# Side-chain chemistry of a minibinder against the bacterial ribonuclease P protein

This site on the protein component of bacterial ribonuclease P poses a mixed chemical problem. Exposed nonpolar side chains lie among lysines, arginines and open loop backbone, so a binder must cover the former while accommodating charges and hydrogen-bonding groups. All structures and binding outcomes here are computed predictions, not measurements.

Target sequence: MNAVSSQTFPKYLRLQNTLDFKRIFAHGYRENLEFIKIISLENSFEFPRLGIVAGKKNLPKAVLRTKFKRVLREIFRKNKHNLSSKDYIAISTKKIKDIGSSYSGKDFERFIEGIH

Starting binder, 63 residues: QEPKSDEEILKELADIFKINGSPKELKRFEKIVKESATPEEAVLRAVPLFAKYFGLDSDLFDQ

Backbone model:
Amino acid sequence: MNAVSSQTFPKYLRLQNTLDFKRIFAHGYRENLEFIKIISLENSFEFPRLGIVAGKKNLPKAVLRTKFKRVLREIFRKNKHNLSSKDYIAISTKKIKDIGSSYSGKDFERFIEGIH
Amino acid sequence: QEPKSDEEILKELADIFKINGSPKELKRFEKIVKESATPEEAVLRAVPLFAKYFGLDSDLFDQ
């Protein structure tokens, strides 16, 4: 089980350090979606990367935070060939209640479709 | 078109902490801003706080 998860979102797709985040905050383009804010910036790689901000105020249960991150990473990985060579930070901006659903990722999928 | 200044970055981070952070996390951010000598120092101290308090490290970085 853990091996499958680690194979589905490889390390090279991950934002990993403070300087990456600072650069993206300084230069990035902002897009506000229904449940997330995206900040994006072209990078010097030939692949996209993703960082996720999922705070306890909007996602008070750990299972909701884990699901939020997993959904975003799965959508990102499946669409990496369409995401351009950009770094993306996805930031939770709305409280997600567990009334029949957790975060679905539909706003992120629609965003990806719009950059094609 | 111009990069955001460190002061502008701090304002955006404050908004993010207000939306995502607990009262304790927001107080920690406010302390960093108060104790830092410059906006640049505050940004450099506050960005790692994202990693620590918002789960960036635990879910993204270890294989």
């Amino acid at each position: 089980m853990n091996a499958v998860s680690s194979q589905t979102f490889p390390k090279y797709l991950r934002l990993q350090n403070t300087l990456d985040f600072k650069r993206i905050f300084a230069h990035g383009y902002r897009e506000n979606l229904e449940f997330i804010k995206i900040i994006s910036l072209e990078n010097s790689f030939e692949f996209p990367r993703l960082g996720i901000v999922a705070g306890k105020k909007n996602l008070p249960k750990a299972v909701l935070r884990t699901k939020f991150k997993r959904v975003l990473r799965e959508i990102f990985r499946k669409n990496k060939h369409n995401l351009s060579s950009k770094d993306y930070i996805a930031i939770s901006t709305k409280k997600i209640k567990d009334i029949g659903s957790s975060y679905s990722g539909k706003d992120f999928e629609r965003f990806i479709e719009g950059i094609h | 078109q111009e990069p955001k200044s460190d002061e502008e970055i701090l304002k955006e981070l404050a908004d993010i902490f207000k939306i995502n952070g607990s009262p304790k996390e927001l107080k920690r951010f406010e302390k960093i801003v108060k104790e830092s000598a410059t906006p640049e120092e505050a940004v450099l101290r506050a960005v790692p706080l994202f990693a620590k308090y918002f789960g960036l490290d635990s879910d993204l970085f270890d294989q």

Initially, binder helix 1 lies across target F25 and reaches the target's G55–N58 loop, while helix 3 covers target T18, F21 and V53. Each design modifies the incumbent, the best binder so far, and its substitutions are kept only if predicted binding improves. Residues belong to the binder unless marked as the target's.

## 1. K18→V, P48→E, G55→V

Versus the starting binder, the design with K18→V, P48→E and G55→V is predicted to bind more strongly. G55 only grazed target K69, whereas valine rests against target F21, plausibly burying more of the ring. V18 keeps the backbone hydrogen bond to target K57, and E48 largely gives up proline's contact with target T18. The binder shifts, losing the D6 salt bridge to target K22 and the F61 contact with target Q16. All three substitutions carry forward, their separate contributions unresolved.

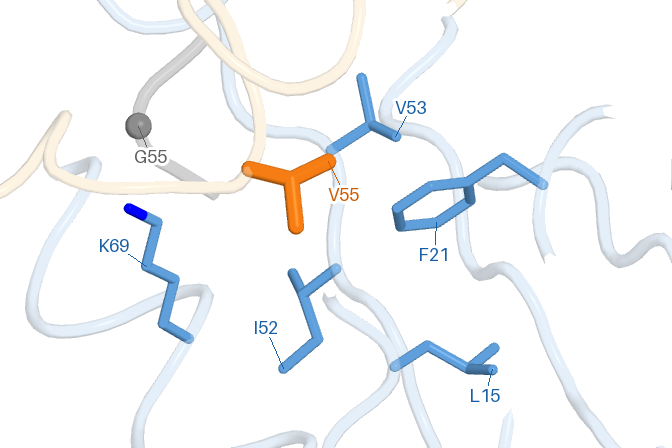
G55→V, with the old residue gray, the new orange, and target L15, F21, I52, V53 and K69 blue. Only one of the repeated predictions is pictured each time, with dashes for its possible hydrogen bonds; a bond that most other predictions lack is treated as absent in the text.

## 2. D6→N, V47→M

Predicted affinity following D6→N and V47→M is essentially unchanged. Methionine retains target T18 and F21 and trades target K22 for F25, apparently an even exchange. Position 6 hardly reaches target K22 with either side chain. The incumbent stays.

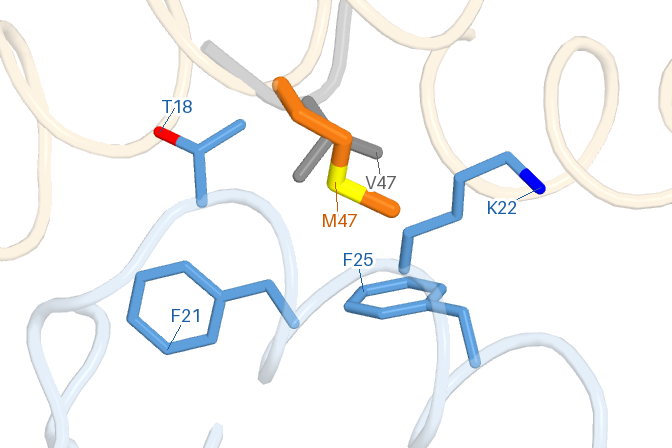
V47→M beside target T18, F21, K22 and F25.

## 3. A51→I, L56→G

When A51→I and L56→G are modeled, the complex is stabilized. Alanine met only target F21, while the larger isoleucine also covers target T18. G56 exchanges leucine's contact with target Q16 for a backbone hydrogen bond to target K69, and D6 regains its salt bridge. Fuller packing and a more pliable loop may both contribute, and both substitutions are kept.

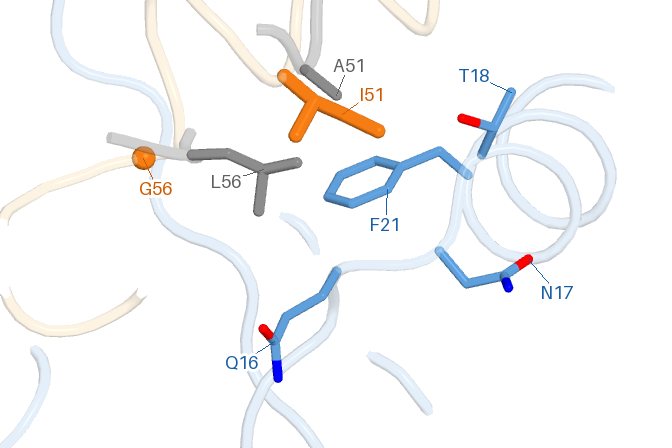
A51→I and L56→G near target Q16, N17, T18 and F21.

## 4. E48→D, L60→I

With E48→D and L60→I, computed binding holds about steady. Aspartate adds a hydrogen bond to target T18, but V47 loses target F21, perhaps offsetting it. Position 60 remains peripheral, brushing target R70 instead of R14. Neither substitution is kept.

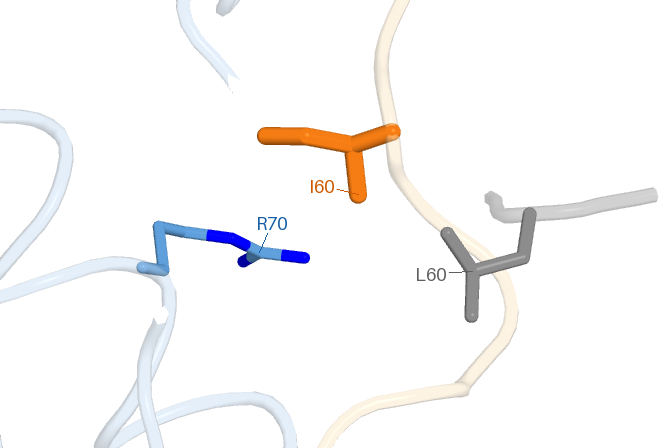
L60→I near target R70, with the old binder laid onto the new pose.

## 5. I16→W, V55→E

Against the incumbent, the design with I16→W and V55→E is predicted to be far weaker. Tryptophan keeps target I91 but leaves target F25 for V53, G55 and S92, while N20 loses its hold on target G55. Glutamate abandons valine's contact with target F21. Poorer coverage of both rings probably outweighs the hydrogen bonds gained elsewhere.

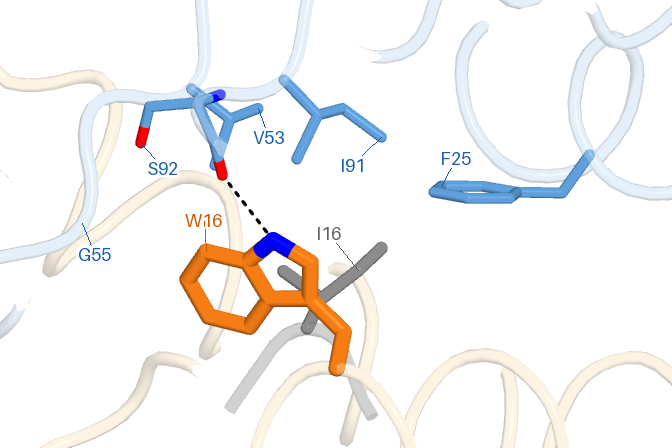
I16→W among target F25, V53, G55, I91 and S92.

## 6. I19→E, V43→I

Modeled affinity after I19→E and V43→I turns out lower. Position 19 still meets target T93 and adds a backbone hydrogen bond to target N58. Position 43 stays against target K22, whose salt bridge passes from D6 to E40. These contacts do not explain the decline.

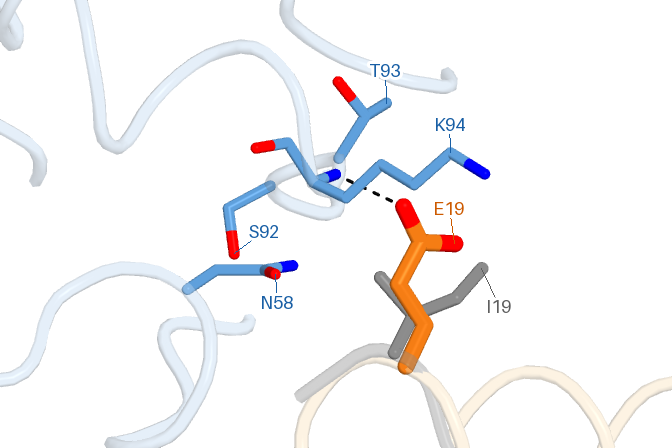
I19→E beside target N58, S92, T93 and K94.

## 7. K4→R, L13→Y, F50→K

When K4→R, L13→Y and F50→K are modeled, the complex is greatly destabilized, and the binder cannot be placed reliably. In the incumbent, K4 meets target A26 and R30, L13 touches target F25, and F50 spans target F21, F25 and V53. Burying lysine in that nonpolar patch is a plausible cause, though tyrosine could also crowd it.

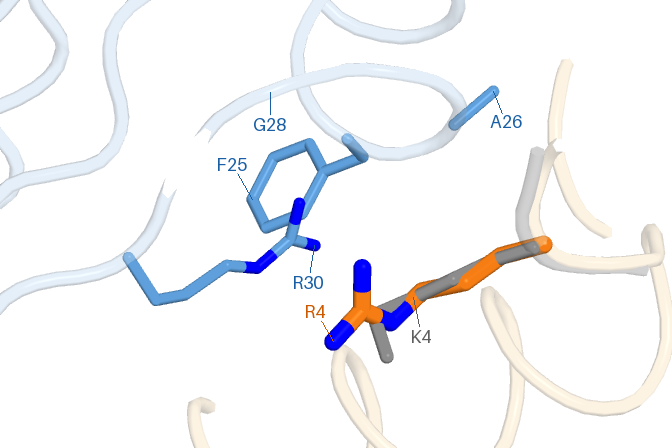
K4→R with target F25, A26, G28 and R30.

## 8. E25→M, E48→Q

With E25→M and E48→Q, predicted binding worsens. Methionine forfeits the salt bridge to target K56 and finds no lasting partner, while glutamine preserves contact with target T18. Removing two negative charges probably suits this basic surface poorly.

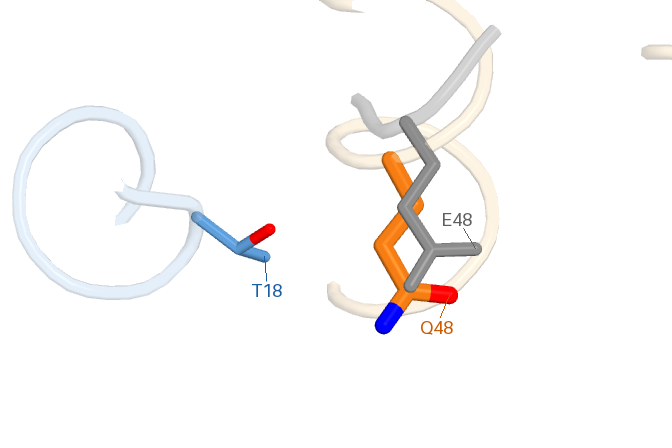
E48→Q beside target T18.

## 9. G21→R, L44→F

Relative to the incumbent, the design with G21→R and L44→F is expected to bind far more weakly. Glycine merely skirted target K57, whereas arginine brings a positive charge near target K56. Phenylalanine engages target T18 and L19 more fully than leucine did, but F54 loses its backbone hydrogen bond with target A54. Repulsion, lost glycine flexibility or added bulk could each be responsible.

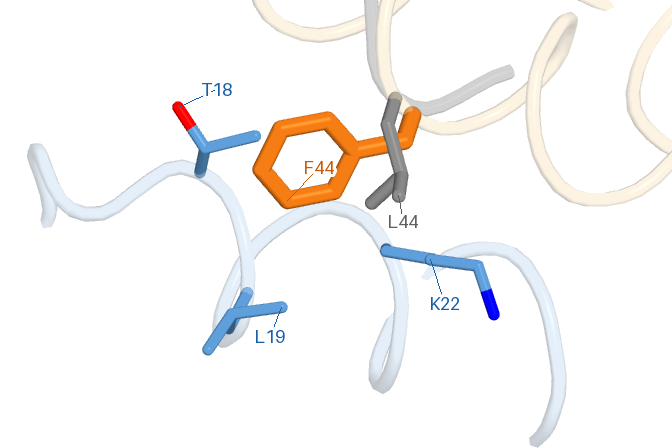
L44→F near target T18, L19 and K22.

## 10. I9→Y, E40→M

Computed affinity following I9→Y and E40→M is much lower, and no dependable binding geometry emerges. I9 sat against target F25 and A26, while E40 scarcely reached target K22. An oversized ring at position 9 is the likelier cause, although it is not tested alone.

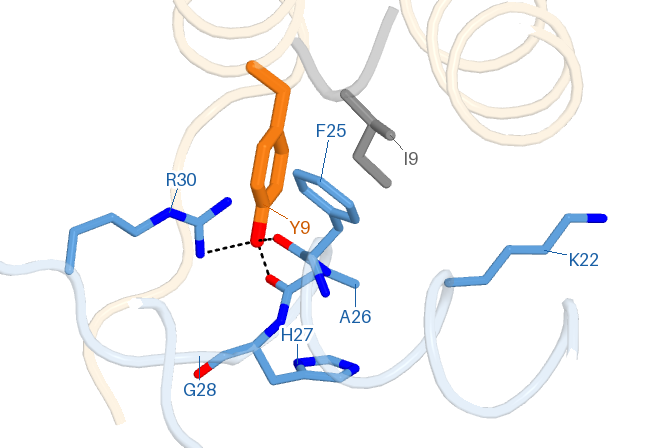
I9→Y with target K22, F25, A26 and their neighbors.

## 11. I9→D, F54→Y

Modeling I9→D with F54→Y strongly destabilizes the complex. Aspartate loses target A26 and sets a charge against target F25, probably at a desolvation cost. Tyrosine keeps target V53 and G55 but loses both packing and the backbone hydrogen bond at target A54.

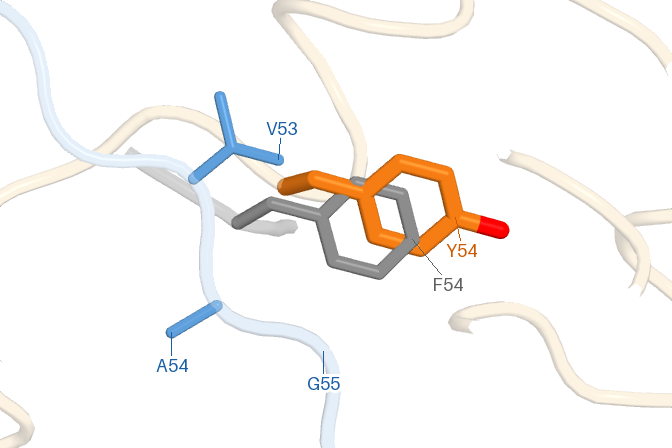
F54→Y beside target V53, A54 and G55.

## 12. N20→T, E25→I, L44→F

With N20→T, E25→I and L44→F, predicted binding declines. Asparagine's amide bonded to the backbone of target G55 and S92, and its main chain to target K56 and K57. The shorter threonine retains only the bond to target K56. The E25 salt bridge also disappears. As in design 9, F44 meets target T18 and L19 while F54 loses its bond to target A54, suggesting that bulk at 44 disturbs helix 3.

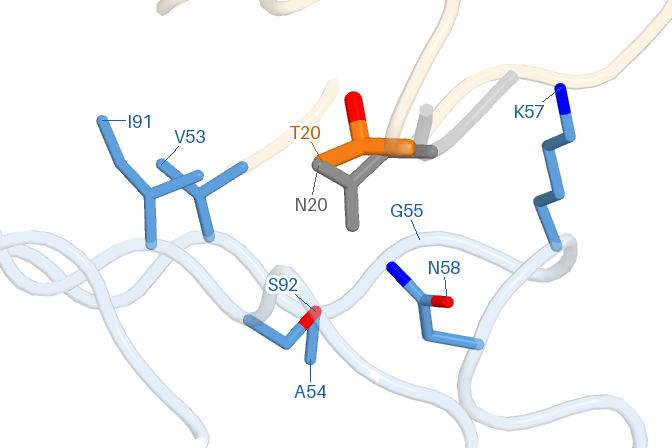
N20→T among target residues including G55, K57, N58 and S92.

## 13. K4→Y, F50→M

Versus the incumbent, the design with K4→Y and F50→M is predicted to be the stronger binder. Tyrosine preserves the contacts with target A26 and R30 while removing a like charge beside that arginine. Methionine touches target F21, F25 and V53 as phenylalanine did, and its flexibility may allow a better fit. L44 gains contact with target K22 as E48 leaves target T18. Both substitutions carry forward.

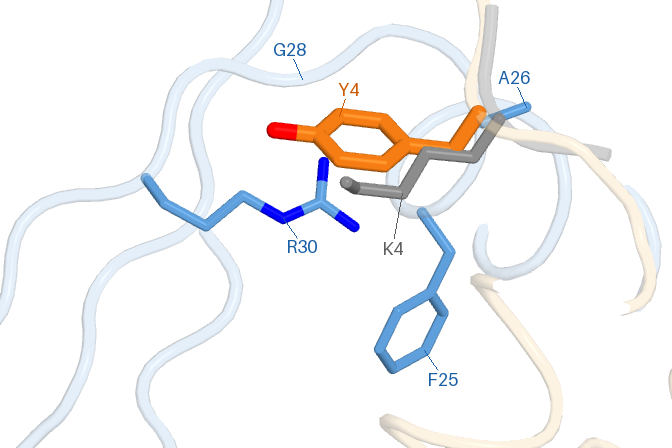
K4→Y beside target F25, A26, G28 and R30.

## 14. D6→Y, N20→Y, I51→W

Predicted affinity after D6→Y, N20→Y and I51→W is lower. Y6 loses the salt bridge to target K22. Y20 bonds to target S92 but gives up asparagine's hydrogen bonds to target G55, K56 and K57, while W51 extends to target N17. The binder shifts and Y4 parts from target A26, suggesting that the larger rings do not fit the existing arrangement.

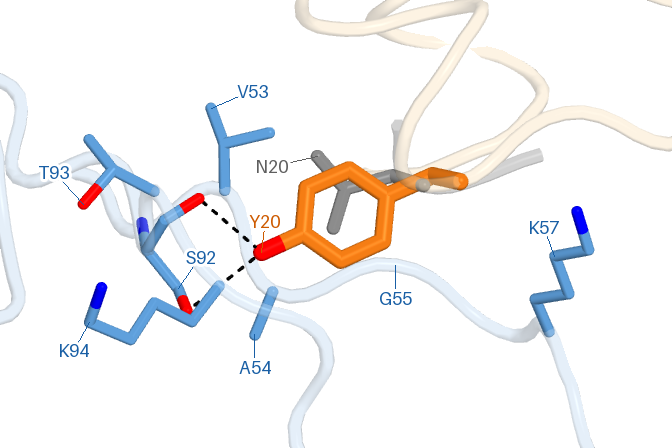
N20→Y among target residues including A54, G55, K57 and S92.

## 15. Y4→K, L44→Q

When Y4→K and L44→Q are modeled, the complex's stability is little affected. Lysine restores the like charge near target R30 but keeps the backbone bond to target A26. Glutamine replaces leucine's packing against target K22 with a hydrogen bond, possibly compensating for the lost D6 salt bridge. The incumbent stays.

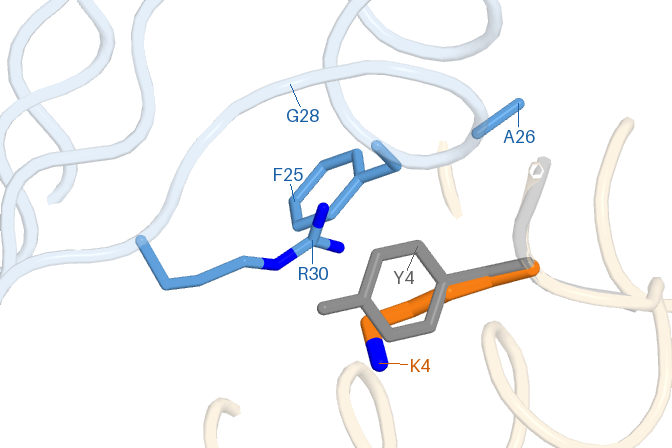
Y4→K near target F25, A26, G28 and R30.

## 16. E12→R, V55→A

With E12→R and V55→A, computed binding worsens. Glutamate lay against target F25 and paired with target R30 and K37. Arginine loses these contacts and probably repels the lysine. Alanine appears too short to reproduce valine's coverage of target F21 and V53.

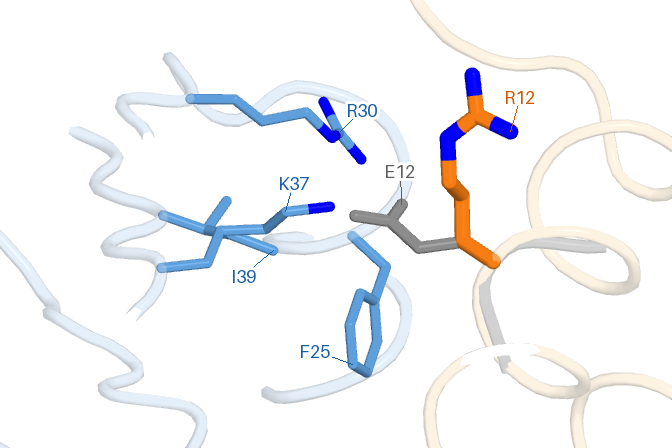
E12→R beside target F25, R30, K37 and I39.

## 17. Y4→K, V18→K, I19→Q

The design with Y4→K, V18→K and I19→Q is predicted to bind about as well as the incumbent, which stays. Positions 4 and 18 keep their backbone bonds to target A26 and K57, which may explain their tolerance. Q19 retains target T93 and adds a backbone bond to target N58. This second neutral return to K4 hints that M50 mattered more in design 13, though neither reversal is made alone.

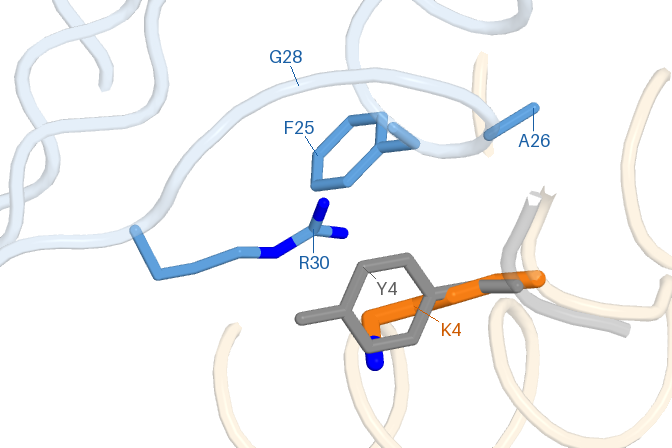
Y4→K with target F25, A26, G28 and R30.

## 18. V43→L, D57→N

Modeled affinity following V43→L and D57→N is roughly unchanged. Leucine meets target K22 as valine did, and E48 regains target T18. The salt bridges from D57 to target R73 and from D6 to target K22 both vanish, suggesting that neither is essential. Neither substitution is kept.

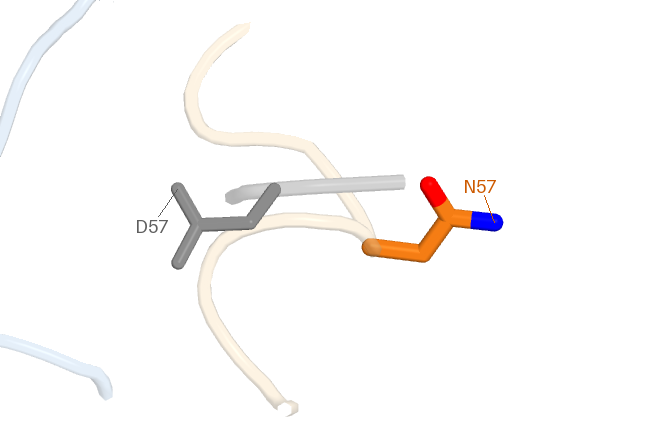
D57→N, with the old binder laid onto the new pose and no target residue near enough to draw.

## What the predictions favor

The best binder is design 13, which carries K4→Y, K18→V, P48→E, F50→M, A51→I, G55→V and L56→G. Its interface is modeled with confidence, and its predicted binding is far better than that of the start.

Final sequence: QEPYSDEEILKELADIFVINGSPKELKRFEKIVKESATPEEAVLRAVELMIKYFVGDSDLFDQ

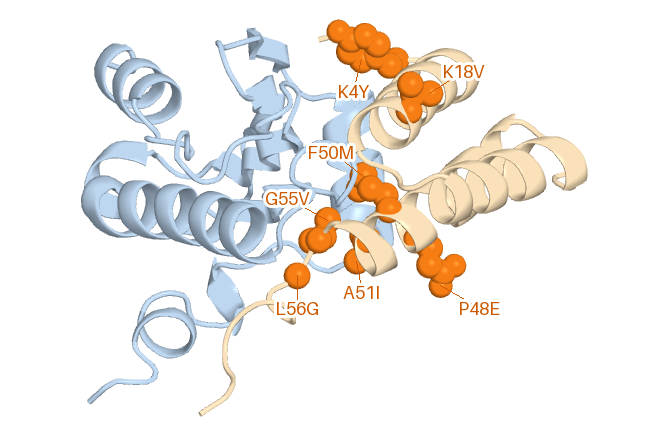
The final complex, with the target pale blue, the binder pale orange and side chains that differ from the start as orange spheres.

Because substitutions are made in groups, preferences at single positions remain inferences. The predictions favor nonpolar coverage of target F21, F25 and V53, supplied by I9, L13, I16, V47, M50, I51, F54 and V55, mostly medium-sized aliphatic side chains. Around this patch they favor asparagine at 20 to bond with exposed target backbone, acids at 12 and 25 to pair with target R30, K37 and K56, and glycine at loop positions 21 and 56.

Positions 4 and 18 appear tolerant, and the salt bridges from 6 and 57 seem dispensable. The models argue against charges within the nonpolar patch, large rings at 9, 13, 16, 20 or 44, and arginine at 12 or 21, where it faces a target lysine.